# A minibinder against an archaeal transcriptional regulator

The target is a transcriptional regulator from Archaea.

Target sequence: MDGANNGKMQEERYAIDERRQVVDKILNALADKYNRLILTSTIDEPKSALQISKEHGIPASTVYRKLHMLEKDGLIKVDGSVIDNGKRYYLYKSNIKAINIIFTMNTLKVDVILNKDMKRSAYW

Starting binder: QKEFEEKKKIAEEFLKSLMKGRPEPEEPFTDVLRKIPPEEEEEYFKYMEKKEKEIKKEYKKKQ

The predicted pose of the binder on its target:
């Protein structure tokens, strides 16, 4: 009996701590204008880093820096590749479709609407 | 360090490949970046930014 209640309390605490980490990661990521451009431009269509660089006028090195950080935070992923003349282009796609943020004196809540391929984003 | 210098060489060759329109042939370059220790990341990305500018200048001179 008591073991079931202890396991439930432990899972609830773990879920709360994990949600806080996700909230912090999302808020930090959204503060960066290049991150917002990269995420919004890859919601519907996966894109290569070169496509992102050309479309937004961002140096390729900067795009890779942002992709690296976004991938570490779980906000973007590699979503396939294409082959052109025997050379592979890796494509990146946002794991996020929309974000709702509610900030009041008593709460900070971030609701994340995940993109179509939801199974991989479960690691957040 | 010797290992960090090798990582910088990899970044330089990758940036030259991008300038020629030859993207990532074997693995996503973000997988390469994940291997960089967190304490080396800022220096590594500053190096990439510097090298990208230098490579672009050389490419324009050849045009």
């Amino acid at each position: 009996m008591d073991g079931a209640n202890n396991g439930k309390m432990q899972e609830e605490r773990y879920a709360i701590d994990e949600r806080r980490q996700v909230v912090d990661k999302i808020l930090n990521a959204l503060a960066d204008k290049y991150n917002r451009l990269i995420l919004t431009s890859t919601i519907d269509e996966p894109k290569s880093a070169l496509q992102i660089s050309k479309e937004h006028g961002i140096p390729a090195s900067t795009v890779y820096r942002k992709l690296h950080m976004l991938e570490k935070d779980g906000l973007i992923k590699v979503d396939g590749s294409v082959i052109d003349n025997g050379k592979r282009y890796y494509l990146y796609k946002s794991n996020i479709k929309a974000i709702n943020i509610i900030f009041t004196m008593n709460t900070l809540k971030v609701d994340v609407i995940l993109n179509k391929d939801m199974k991989r984003s479960a690691y957040w | 360090q010797k290992e960090f210098e090798e990582k910088k060489k990899i970044a330089e060759e990758f940036l030259k490949s991008l300038m020629k329109g030859r993207p990532e042939p074997e693995e996503p370059f973000t997988d390469v970046l994940r291997k960089i220790p967190p304490e080396e990341e800022e220096e590594y990305f500053k190096y990439m930014e510097k090298k990208e500018k230098e490579i672009k200048k050389e490419y324009k001179k050849k045009q």

Every structure and binding effect described here is a computed prediction, and none has been measured.

## Helix contacts and the connecting loop

The first variant combines the binder swaps E42->G and F45->M. Predicted affinity falls sharply relative to the starting design, our first incumbent. F45 lies in the binder's third helix, against target R65 and H68, while E42 only grazes R65. The variant cannot be placed reliably on the target. Methionine lacks the flat aromatic face, and glycine tends to loosen a helix, so either could be responsible.

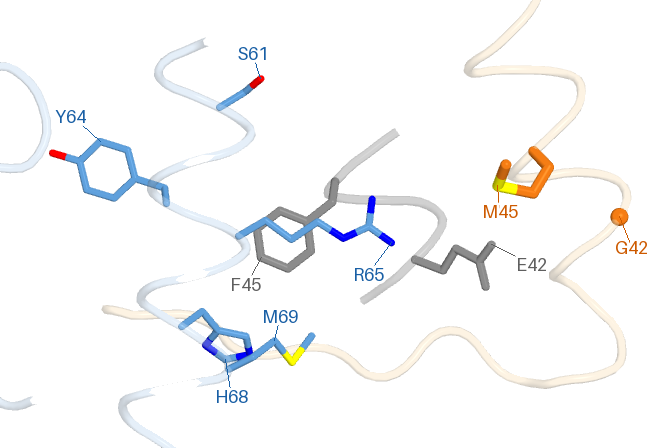
F45->M and E42->G are overlaid on the incumbent's pose near target R65 and H68, with old side chains gray, new ones orange and target residues blue. The close-ups each come from a single predicted structure, whose polar contacts are dashed; the text goes by what most predictions agree on, which may be fewer bonds.

Once E26->D, P28->D and M48->Y are made, the modelled interaction is badly undermined. In the binder's second helix, the E26 backbone hydrogen-bonds to target Y90, and P28 rests against V78 and Y90. In the third, M48 touches target S61. No dependable arrangement emerges for the variant. A charge on the nonpolar patch under P28 is a plausible problem, though the bulky tyrosine could be another.

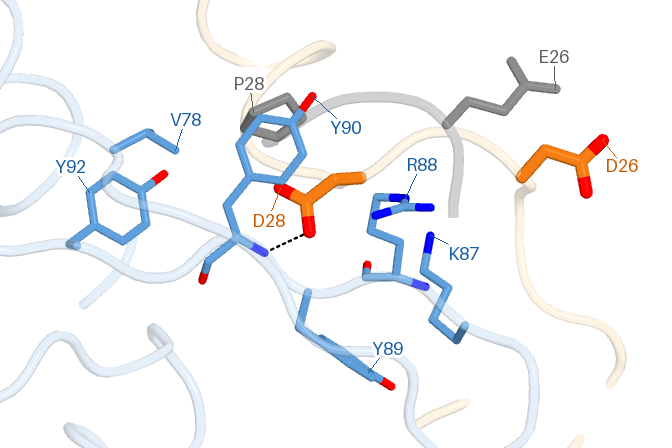
P28->D and E26->D are shown with target V78, Y90 and Y92.

For L18->V with P23->S, the predicted result is little or no change in binding. Binder position 18, in the first helix, trades target Y64 for L50, and loop position 23 goes from leaning on Y89 to merely brushing it and K87. The binder shifts: its E27 gains a salt bridge to target R88, while its P28 leaves V78 and Y90 and its T30 leaves L67. Gains and losses seem to cancel, and the starting design stays.

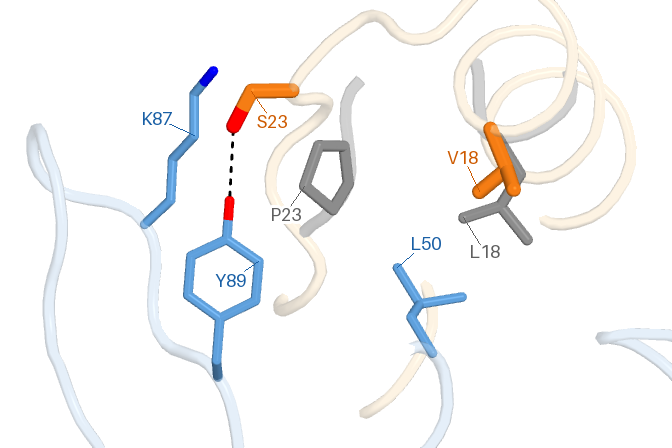
P23->S and L18->V are shown near target L50, K87 and Y89, with the old binder laid onto the new pose.

With E27->K, P28->T and L33->I, predicted affinity drops far below the incumbent's. All lie in the binder's second helix, where E27 skims target Y90, P28 covers V78 and Y90, and L33 fits against Y64 and H68. The new complex is too uncertain to read. Threonine and isoleucine both branch close to the backbone, which may suit this helix poorly, and lysine adds positive charge near a basic part of the target.

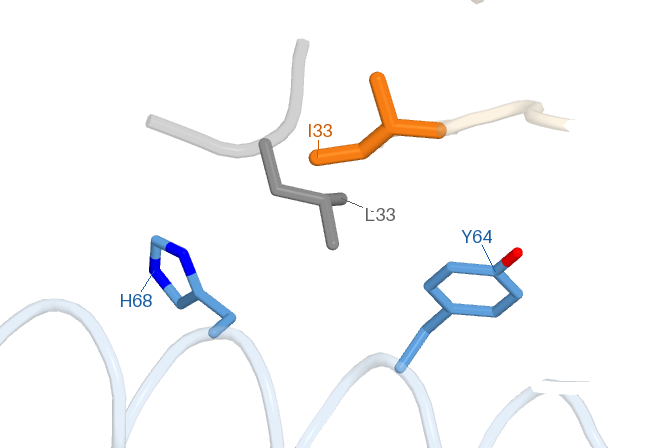
L33->I is overlaid on the incumbent's pose beside target Y64 and H68.

Making E24->R, F29->Y and E41->I severely weakens the predicted interaction. Binder E24, in the loop, hydrogen-bonds to target Y64, pairs backbones with R88 and touches Y90. Binder F29 lies against Y64, and E41 hydrogen-bonds to H68 and forms a salt bridge with K72. The variant finds no convincing placement. Isoleucine cannot make E41's polar links, and arginine may be unwelcome near target K87 and R88, but these effects cannot be separated.

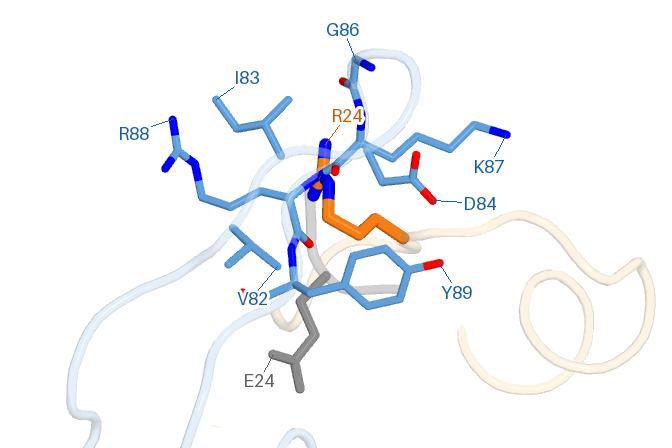
E24->R is overlaid on the incumbent's pose near target K87, R88 and Y89.

## The face from target P59 to K72

The verdict on L18->I, P25->V and E52->N is much worse predicted binding. Binder L18 touches target Y64, and P25 hardly reaches R88. E52, in the third helix, sits against target P59, A60 and S61, hydrogen-bonding to the backbone of the last two and to the S61 side chain. An acid is well suited to capping the start of a helix like this. The variant's position is unresolved, but the shorter, neutral asparagine may fail to supply that cap.

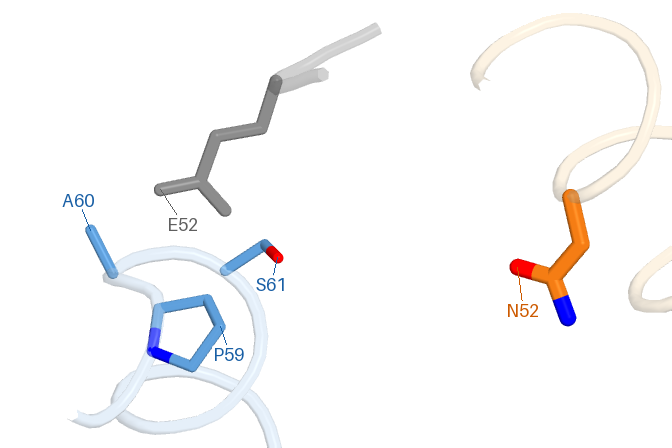
E52->N is overlaid on the incumbent's pose at target P59, A60 and S61.

Computed affinity is greatly diminished by F14->L with F45->L. Binder F14 meets target Y64 from the first helix, and F45 covers R65 and H68. No reliable complex forms in the prediction. Since leucine is still hydrophobic, ring size or shape probably matters at one or both sites.

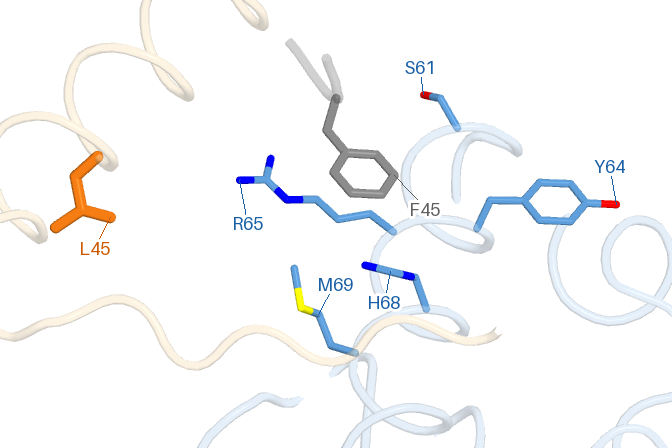
F45->L is overlaid on the incumbent's pose near target Y64, R65 and H68.

Once E26->D and K46->D are in place, the predicted interaction is strengthened. Binder D26 keeps the backbone hydrogen bond to target Y90. In the third helix, K46 has no consistent partner, whereas D46 forms a salt bridge with target R65. Binder E49 gives up its own bridge to R65, and L18 leaves Y64. Replacing a positive charge with a negative one beside an arginine is the natural explanation, although the swaps are not tested apart. This variant becomes the incumbent, which also shows that D26 can be accommodated.

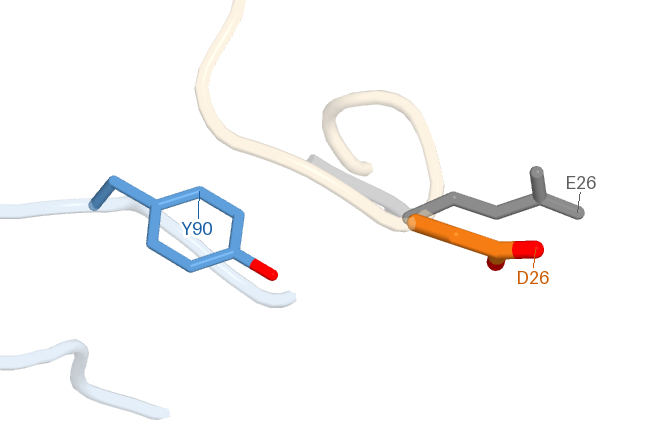
E26->D is shown beside target Y90.

E41->Q with E49->M is expected to bind far worse. Binder E41 engages target H68 and K72, but the neutral glutamine only hovers near them and M69. Position 49 makes glancing contact around target S61 and R65 with either side chain. The binder moves, and its E24 loses the hydrogen bonds to target Y64 and R88 while picking up a salt bridge to K87. The lost anchor at 41 looks like the main cost, though both swaps remove an acid from a basic surface.

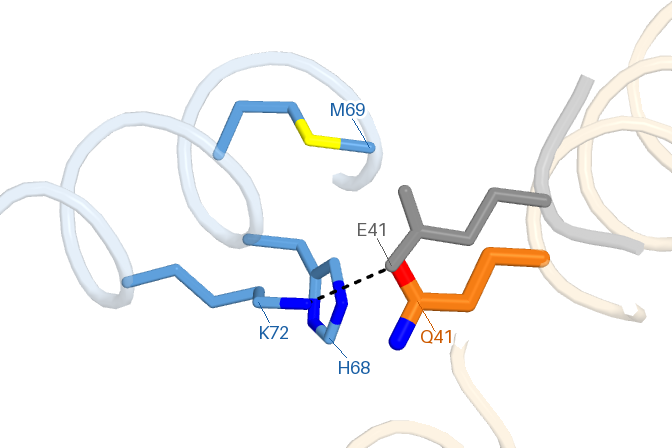
E41->Q is shown with target H68, M69 and K72.

For E42->A, F45->L and E52->Q, predicted affinity is again far below the incumbent's. Binder E42 is peripheral to target R65, but F45 now spans Y64, R65 and H68, and E52 caps the helix at A60 and S61. The modelling cannot settle on a complex. Every replacement of F45 has accompanied a large loss, which makes the ring a suspect, though removing the charge at 52 may also hurt.

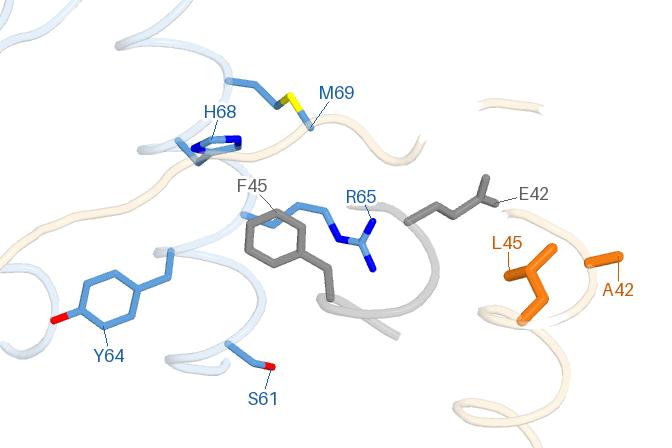
F45->L and E42->A are overlaid on the incumbent's pose near target Y64, R65 and H68.

After L33->R and E49->Y, the modelled interaction largely falls apart. Binder L33 nestles against target Y64 and H68, while E49 sits loosely by S61 and R65. There is no trustworthy structure to inspect. I suspect a long, charged arginine fits the leucine's site poorly, and tyrosine also removes an acid near target R65.

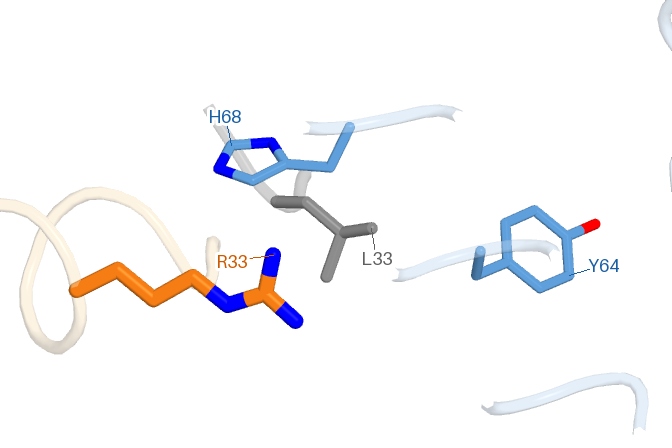
L33->R is overlaid on the incumbent's pose beside target Y64 and H68.

Pairing L18->V with L33->I is predicted to make binding much worse. In the incumbent, binder L18 touches target L50, and L33 touches Y64 and H68. The variant has no well-defined docking position. Valine at 18 was tolerated earlier in other company, whereas isoleucine at 33 has twice accompanied a large loss. That suggests shape matters at 33 even when hydrophobicity is kept.

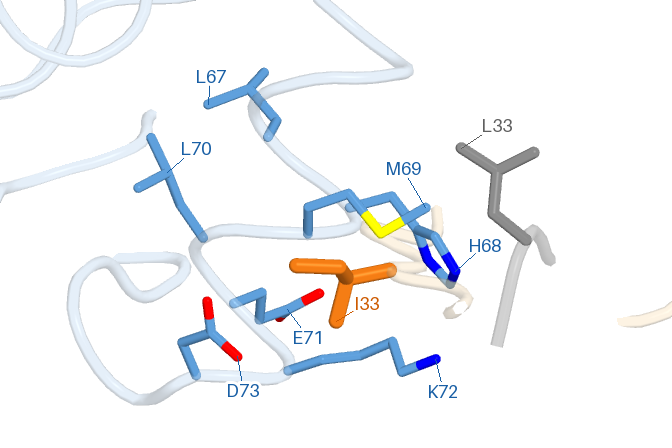
L33->I is overlaid on the incumbent's pose near target L67, H68 and E71.

## The target strands around R88 and Y90

With E24->V, P25->S and T30->V, predicted affinity improves on the incumbent. Binder V24 gives up the glutamate's hydrogen bonds to target Y64 and R88, but S25, unlike the proline, lies against R88 and hydrogen-bonds to its backbone. In the second helix, T30 hydrogen-bonds to target Y92, whereas V30 settles against Y64 and Y90.

The binder also shifts. Its F14 and P23 reach target L50, and the P23 backbone bonds to Y89, while the P23–K87, D26–Y90 and P28–V78 contacts (binder first) disappear. A reseated loop and a nonpolar side chain between tyrosines could both help. All three swaps are carried forward.

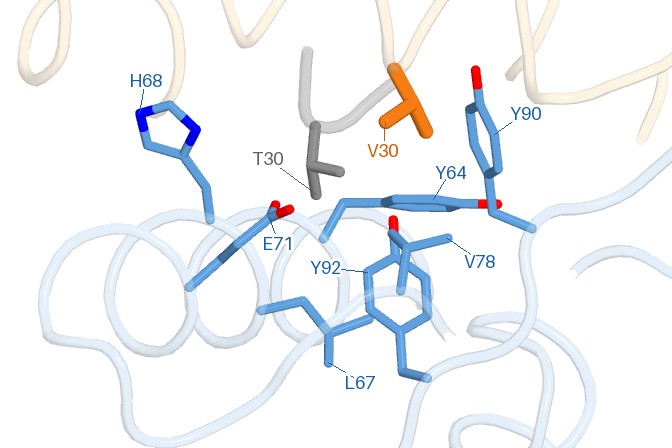
T30->V is shown among target Y64, Y90 and Y92.

Adding L18->V and E27->Q strengthens the computed interaction further. Binder V18 touches target L50 just as the leucine does. Q27 stays against target R88 and Y90 but loses the glutamate's salt bridge to R88. The contacts do not explain the gain. This variant becomes the incumbent.

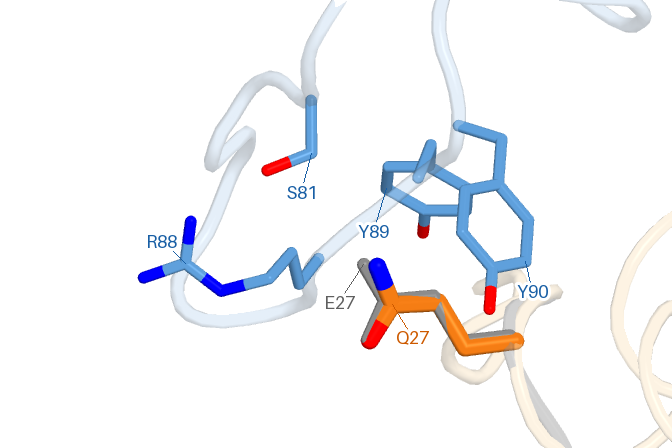
E27->Q is shown with target R88 and Y90.

## Target Y64 and the helix start at S61

The short version for V30->A with M48->F is that binding is predicted to weaken. Binder A30 keeps target Y90 but no longer reaches Y64, while F48 adds Y64 to the methionine's contact with S61. Elsewhere, binder D31, L33 and E41 gain contact with target Y90, Y64 and H68 respectively, but F45 loses M69 and E52 loses P59. Alanine may underfill its site, or the new ring may disturb the third helix. Neither swap is kept.

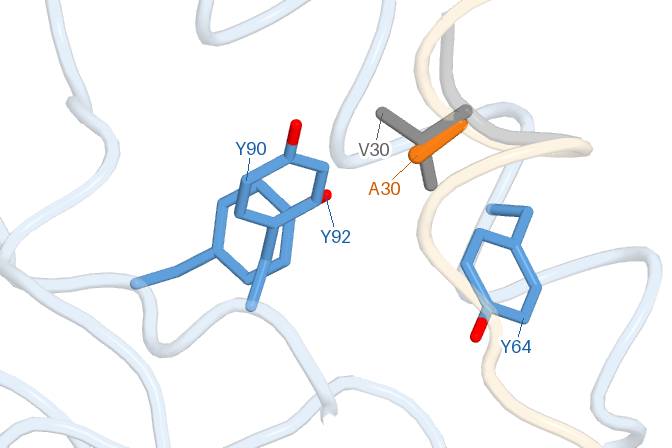
V30->A is shown with target Y64, Y90 and Y92.

With L15->F, D31->E and E52->H, predicted affinity stays about level with the incumbent's. Binder F15 extends the leucine's contact with target S61 to A60 and Y64, and E31 preserves the hydrogen bond to Y90. H52 still hydrogen-bonds to the S61 side chain and backbone, but not to the A60 backbone. Binder E49 gains contact with S61 and a hydrogen bond to T62. An acid at 52 is therefore dispensable in this company, perhaps because the added contacts compensate. The incumbent stays.

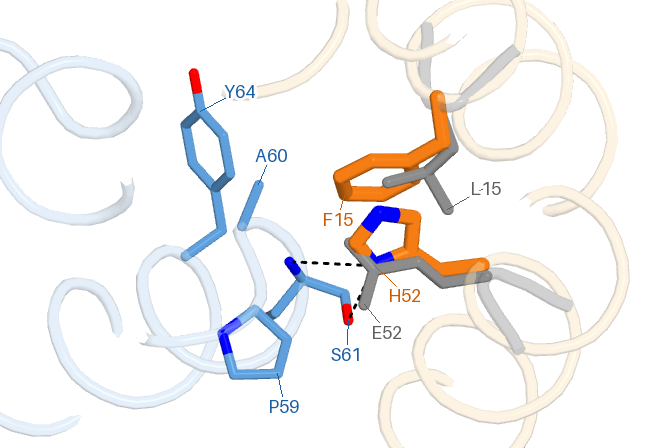
E52->H and L15->F are shown with target P59, A60, S61 and Y64.

## What this target wants

The best design overall carries L18->V, E24->V, P25->S, E26->D, E27->Q, T30->V and K46->D. It is predicted to bind far better than the start, with a confidently modelled interface.

Final binder: QKEFEEKKKIAEEFLKSVMKGRPVSDQPFVDVLRKIPPEEEEEYFDYMEKKEKEIKKEYKKKQ

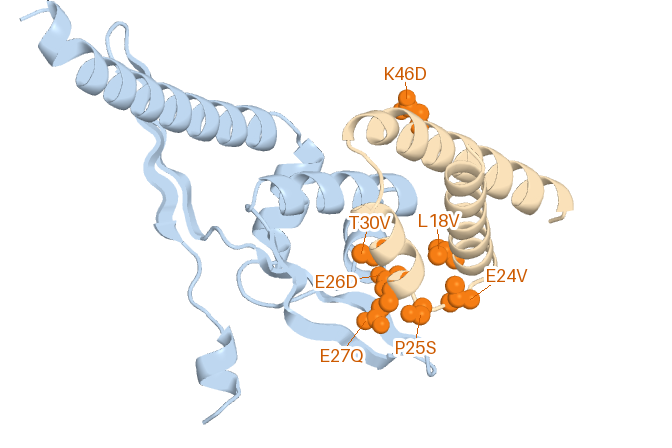
The whole final complex is shown with the target pale blue, the binder pale orange and side chains that differ from the start as orange spheres.

The predictions favor nonpolar cover for target Y64 and its surroundings. Binder F14, F29 and V30 meet that tyrosine, V30 also reaches Y90, and F14, V18 and P23 cover L50. Binder F45 lies across target R65, H68 and M69, where an aromatic ring seems preferred.

Along the target strand, they favor hydrogen bonds: binder P23 to Y89, S25 and D26 to the R88 backbone, and D26 and D31 to Y90, with D26 also bonding to Y64. Neutral Q27 is sufficient beside target R88. Along the target helix, they favor complementary charge, with binder E41 at K72, D46 and E49 at R65, and R34 at E71. Binder position 52 appears to need a side chain that can hydrogen-bond to target S61, as glutamate and histidine do.

The swaps to avoid are those that remove the ring at binder 45, neutralize 41, replace leucine at 33 or shrink valine at 30. Replacing P28, or putting asparagine or glutamine at 52, also accompanies large predicted losses. Each of these came with other swaps, so the individual preferences remain inferences.